# Mutating a minibinder against a Eubacteriales toxin

The target was a toxin from Eubacteriales.

Target sequence: MCLTRPLSRKRIRWLANNLRKAFNLQDEIYLPIVLILEDLAREGCFNLELVPISKMPQAFGEYIPSEKILRIREDIYLDAADGDGFARSTCAHELGHFIMGHGEEPIKFSRHANSTAIIKPYEDSEWQANAFAGELLVPKHLVDGLKPREVSEKCDVTRAMAKYQLYVYKREKF

Starting binder sequence: DEVKEFIGDLIEEAEEMLEELEEEDDDDDDDDRKELISKIKDKLEEIIKIADNDDGDDPSAIKKIIVLFIEIMQLYFQAQRQ

Folding the sequences together gives this model.
């Protein structure tokens, strides 16, 4: 959990929707997250690094802005390419760090030293990255009226993420 | 054609982002905000130049436009930090 500038879910949705717009995907319920990562890496936005479990045993991915590295554990990357919902969420989460400009530090566990302060969700970079992944993979305007199972199947996300995103969208009155 | 319409939509969206930032500018002494706006203008000009080139429909040119648009989006997002 790293302190960052406050972001509401509304602004994170704007970012996710505009990323989709950049790839001409605003009307496509399925997001090809691995192809997007590869396109952005090819164009020099970041270096996409795939690493074995032995090199990153405590994390599925990380974003290191000072070195322009978006790092994904190799098994997660392959699972995401095969349509696994958790793996796809992990890829979208790390992309969220890049899009939102999170962290001058590569790994945030170093901020733990004075962690007695409560960090509100909208100031937490990990919450923001999770929110971005949900908004990107489960676009609000395309999932209206769908059940969690239908969202999970059409978006290739976990049932848990599908349920959570639909819950968020349903309770969003103001 | 479809590619030109898509690129036109991105340019229009970027122009709207820029217009919103310039309309909300109530402090001419905010150098950081002015720098972000200037960077957005430079990147939008570059998109337009690529789009006007004879090779603007080339897949490589389209990818450069996409990246420039994402960079504009990131700069706009930074400028909206109020």

All structures and outcomes here were computed rather than measured, and real binding may differ.

Variant 1. M17Y and M73Y replaced two binder methionines with tyrosine. Met17, on helix 1, had touched the target's Trp14, while Met73, on helix 3, had nestled among target residues Trp14, Leu15, Asn18, Leu19 and Ile99. With both mutations included, the binder was predicted to fall far short of the starting design, which was retained. No reliable bound arrangement emerged. A rigid ring may not have fitted where flexible Met73 did, but either mutation could have been responsible.

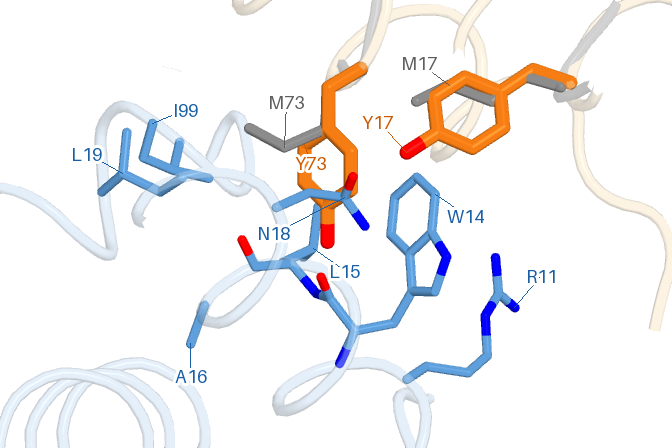
M17Y and M73Y overlaid on the earlier design's pose near target Trp14, Leu15, Asn18 and Leu19, with old side chains gray, new ones orange and target residues blue. Here and below, any dashes link polar atoms that lie close in one sampled model; only those that persist from model to model count as bonds in the text.

Variant 2. L10F put an aromatic ring on helix 1, where the binder's Leu10 had rested against the target's Lys21. Predicted binding deteriorated sharply, and the mutation was dropped. Phe10 lay against target Ala22 instead, while binder Phe69 and Ile70 both lost touch with that alanine. New contacts elsewhere, including a salt bridge from binder Glu20 to target Arg11, did not compensate. The larger ring may have displaced its neighbors and shifted how the binder sat.

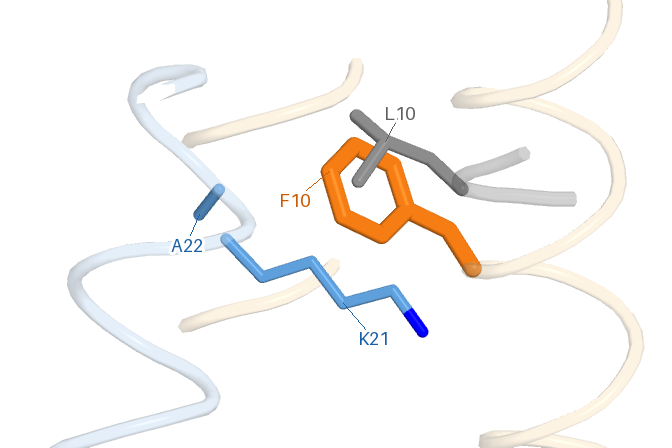
L10F beside the target's Lys21 and Ala22.

Variant 3. D31E lengthened an acidic side chain on the binder's helix 2, where Asp31 had made no lasting contact with the target. Modelled target engagement was comparable to that of the best design so far, and the mutation was not adopted. Glu31 formed no lasting contact either. Keeping the same charge away from the interface probably changed little that the target could sense.

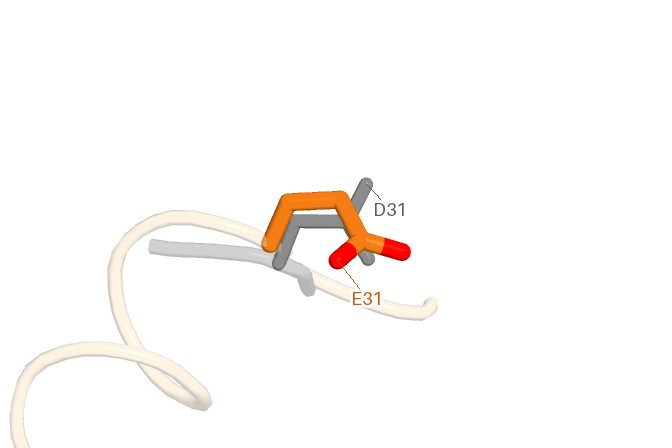
D31E on the binder, with no target residue near enough to be drawn.

Variant 4. K63R and M73E both altered helix 3. The binder's Lys63 had formed a salt bridge with target Asp39 and leaned on target Glu43, while its Met73 had occupied the largely nonpolar patch around target Leu15 and Leu19. The pair was a strongly affinity-reducing change in the prediction and was discarded. The binder could not be placed on the target with confidence. Burying a charged glutamate among leucines is costly, which made M73E the likelier cause, although it was not tested alone.

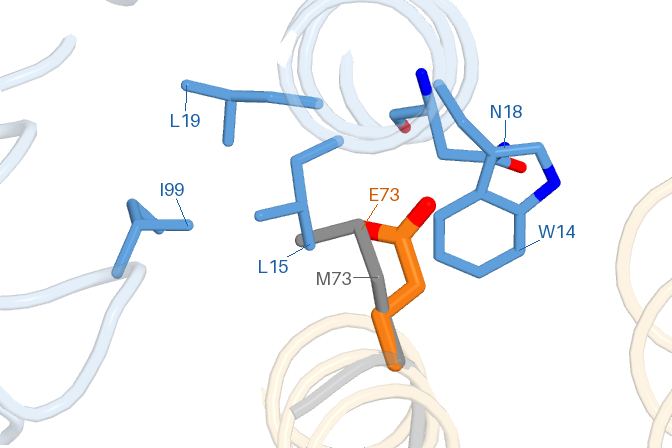
M73E overlaid on the earlier design's pose, among target Trp14, Leu15, Asn18, Leu19 and Ile99.

Variant 5. L10D and E13D placed two aspartates on helix 1. The binder's Leu10 and Glu13 had both touched the target's Lys21, with Glu13 also forming a salt bridge to it. As long as it carried this pair, the binder was expected to underperform the best design so far by a wide margin, so neither mutation was kept. There was no trustworthy pose from which to read new contacts. Although aspartate complements lysine in charge, it may have been too polar to replace the leucine, too short to replace the glutamate, or both.

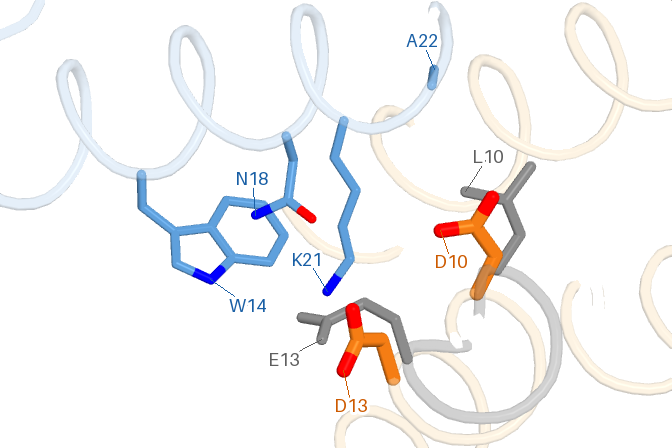
L10D and E13D overlaid on the earlier design's pose, near target Trp14, Asn18, Lys21 and Ala22.

Variant 6. E13N exchanged the binder's Glu13, the salt-bridge partner of target Lys21, for a shorter, neutral asparagine. For this variant, computed binding weakened, and the glutamate stayed. Asn13 only grazed the target's Asn18 and Lys21, and the salt bridge was gone. This suggested that the position benefited from a negative charge on a side chain long enough to reach the lysine.

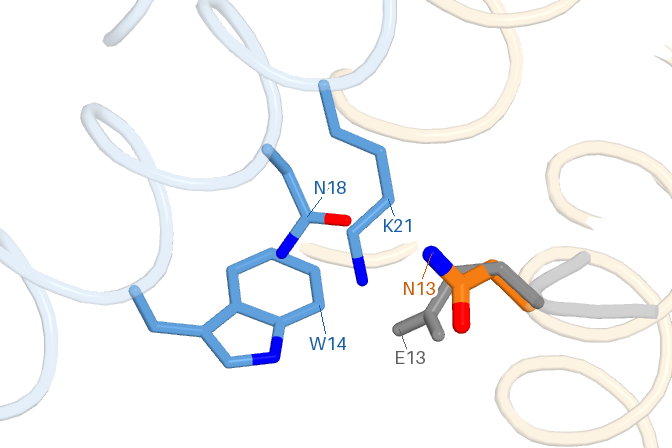
E13N with the target's Trp14, Asn18 and Lys21.

Variant 7. M73L and F77Y changed neighboring turns of helix 3. Binder Met73 had sat in the patch around target Leu15 and Leu19, while binder Phe77 had touched target Leu7, Leu15 and Met100 and made a backbone hydrogen bond to target Arg5. Predicted engagement was greatly reduced relative to the best design so far, and the pair was set aside. Leu73 reached only target Trp14 and Asn18. Tyr77 kept target Leu7 and Met100 and formed a hydrogen bond to Gln128, but lost Arg5. Neither new residue touched target Leu15, a loss that may have mattered, though the two mutations' effects could not be separated.

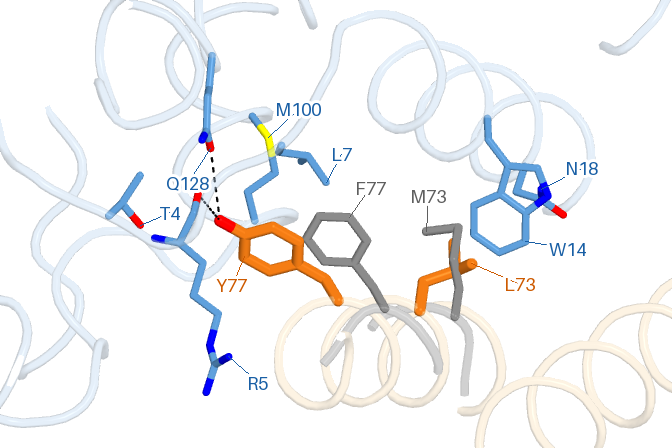
M73L and F77Y with target Arg5, Leu7, Trp14, Asn18, Met100 and Gln128.

Variant 8. F6R was combined with M73L. The binder's Phe6, on helix 1, had lain against target Ala22 and Asn24, and its Met73 against the patch around target Leu15. In the modelled complex the pair was affinity-neutral, and it was not carried forward. Arg6 still touched target Asn24 and added a hydrogen bond to the backbone of Ala22, while Leu73 contacted target Trp14, Leu15 and Asn18. Leucine therefore seemed tolerable in this setting, although a gain at one position could have hidden a loss at the other.

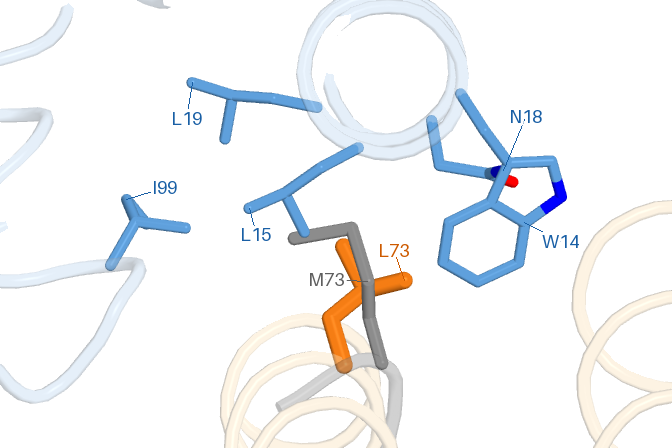
M73L among the target's Trp14, Leu15, Asn18, Leu19 and Ile99.

Variant 9. E35A removed a charge from helix 2, and F77I removed a ring from helix 3. Binder Glu35 had had no persistent target contact, whereas Phe77 had engaged target Arg5, Leu7, Leu15 and Met100. With these mutations included, the binder was predicted to outbind the starting design, and it became the best design so far. Ala35 stayed out of the interface. Ile77 kept target Leu15 and traded the other partners for Arg11 and Trp14, while binder Ile70 lost target Ala22 and Phe23. Isoleucine may have sat well against the target helix, and alanine may have steadied the binder's own helix, but neither could be credited alone.

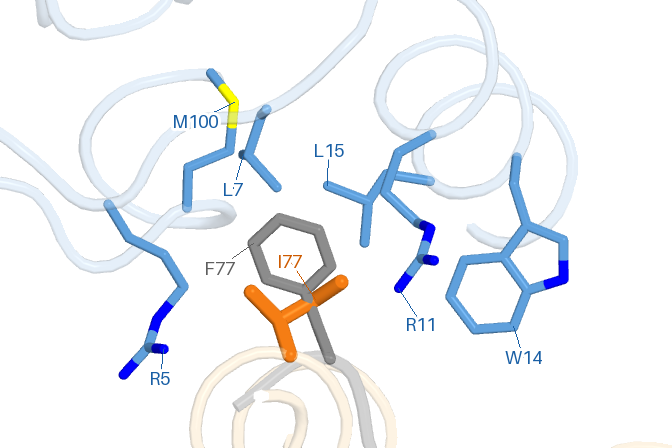
F77I with target Arg5, Leu7, Arg11, Trp14, Leu15 and Met100.

Variant 10. D32I swapped an acidic residue for a nonpolar one on helix 2, where the binder's Asp32 had lacked any stable target contact. Predicted binding remained about level with the best design so far, so the aspartate was retained. Ile32 found no partner on the target either, which probably explained why such a large chemical change mattered so little.

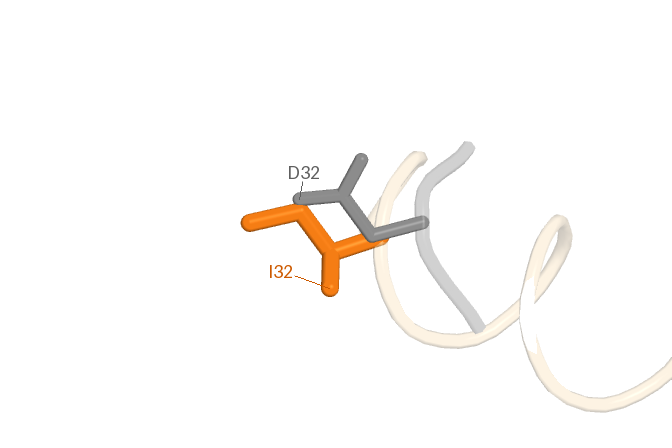
D32I on the binder, with no target residue close enough to appear.

Variant 11. F6H put a smaller, polar ring in place of the binder's Phe6, which had rested on target Ala22 and Asn24. Computed target engagement improved, and this became the best design so far, with F6H joining E35A and F77I. His6 kept the contact with target Asn24 and formed a hydrogen bond to the backbone of Ala22. Farther away, target Arg11 now touched binder Gln80 instead of Ile77. Arginine had made the same hydrogen bond without a net gain, so histidine's compact shape may also have counted, or the accompanying M73L may have masked a benefit in that earlier variant.

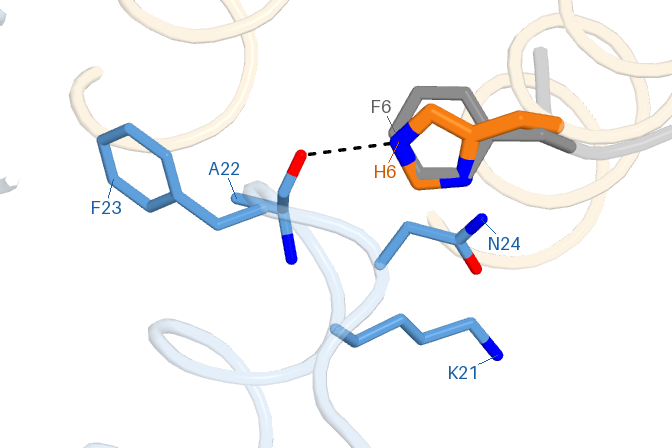
F6H beside the target's Lys21, Ala22, Phe23 and Asn24.

Variant 12. V67Y enlarged a helix 3 residue that had fitted against the target's Glu43 and Cys45. This was predicted to be an affinity-reducing change, and the valine stayed. Tyr67 touched target Glu43 but no longer Cys45. Binder Ile70 and Ile77 picked up target Phe23 and Leu7, respectively, without making up the difference. The site probably accommodated a short, branched side chain more readily than a long aromatic one.

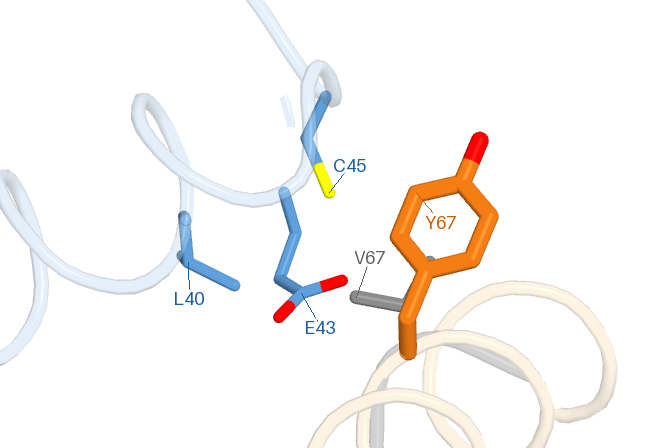
V67Y with the target's Leu40, Glu43 and Cys45.

Variant 13. K63R and M73L made two conservative swaps on helix 3. Binder Lys63 had paired with target Asp39 and touched Glu43, while Met73, in the best design so far, had contacted target Leu15, Asn18 and Leu19. With both mutations, the binder was expected to track that design closely, and neither was adopted. Arg63 formed its salt bridge with target Glu43 instead, but came near the like charge of target Arg42. Leu73 gained target Trp14 and lost Leu19. These exchanges may have roughly cancelled out.

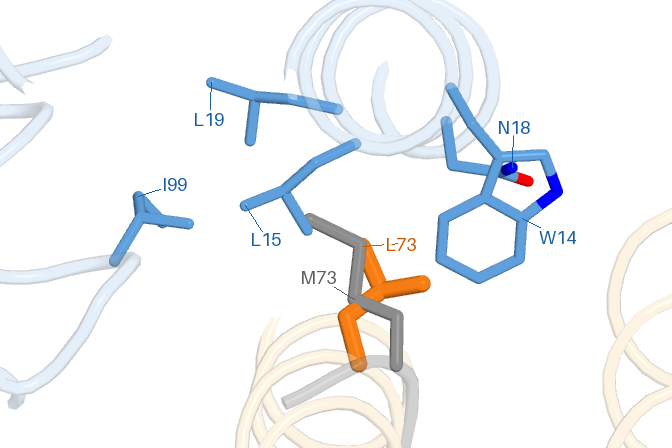
M73L alongside target Trp14, Leu15, Asn18, Leu19 and Ile99.

Variant 14. I66Y introduced a tyrosine on helix 3, where the binder's Ile66 had lain against target Ala22 and Phe23. For this variant, modelled binding deteriorated, and the mutation was left behind. Tyr66 touched the same two residues. Elsewhere, binder His6 gained target Lys21 and binder Ile70 gained target Ala22, while binder Gln80 stopped packing against target Arg11. The contacts did not clearly explain the decline.

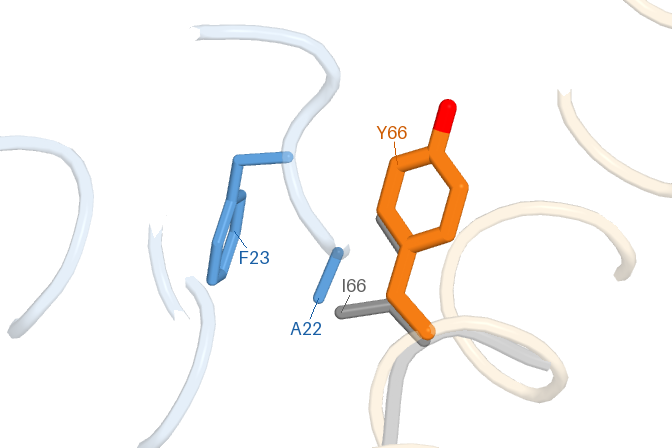
I66Y beside the target's Ala22 and Phe23.

Variant 15. I77W placed a bulky tryptophan on helix 3, where the binder's Ile77 had been touching only target Leu15. Predicted engagement was comparable to that of the best design so far, so the isoleucine remained. Trp77 spread across target Leu7, Arg11, Ile12, Leu15 and Met100, while binder Gln80 lost its packing against Arg11. The site apparently had room for a large ring, but covering more surface brought no clear advantage.

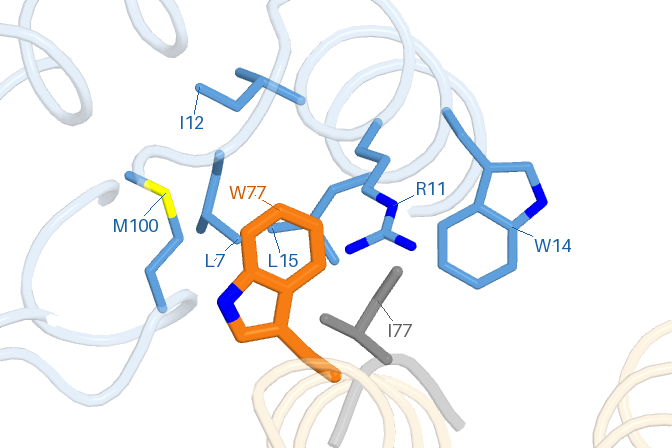
I77W among target Leu7, Arg11, Ile12, Trp14, Leu15 and Met100.

The best design overall was variant 11, which carried F6H, E35A and F77I. It was predicted to bind far better than the starting design, with a confidently modelled interface.

Final binder sequence: DEVKEHIGDLIEEAEEMLEELEEEDDDDDDDDRKALISKIKDKLEEIIKIADNDDGDDPSAIKKIIVLFIEIMQLYIQAQRQ

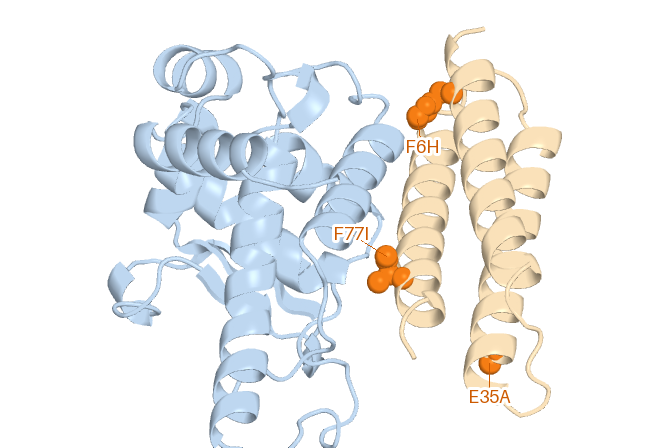
The final complex, with the target pale blue, the binder pale orange and the side chains changed by F6H, E35A and F77I shown as orange spheres.

The predictions favored a binder that met this toxin with helices 1 and 3. Helix 3 supplied the nonpolar center, with Ile66, Phe69, Ile70, Met73, Tyr76 and Ile77 lining the target helix from Trp14 to Phe23. Methionine suited binder position 73, and leucine appeared tolerable in two of its three pairings. Position 77 accepted isoleucine and tryptophan about equally, and both reached target Leu15. Compact, branched side chains fared better than tyrosine at binder positions 66 and 67.

On helix 1, the predictions favored histidine at position 6 to bond with the backbone of target Ala22, leucine at 10 and glutamate at 13 to meet target Lys21, and retaining methionine at 17 against target Trp14. Helix 3 added polar links from Lys63 to target Asp39, Gln74 to the backbone of target Phe98, and Gln80 to target Arg11, though neither glutamine was varied.

The single mutations to avoid, by these predictions, were L10F, E13N, I66Y and V67Y. The paired aspartates at binder positions 10 and 13 also fared poorly, as did pairs that brought tyrosine to positions 17, 73 or 77 or glutamate to 73, although individual blame remained uncertain. Overall, the modelled target favored well-fitted nonpolar side chains bordered by polar groups within reach of their partners, and extra bulk alone did not help.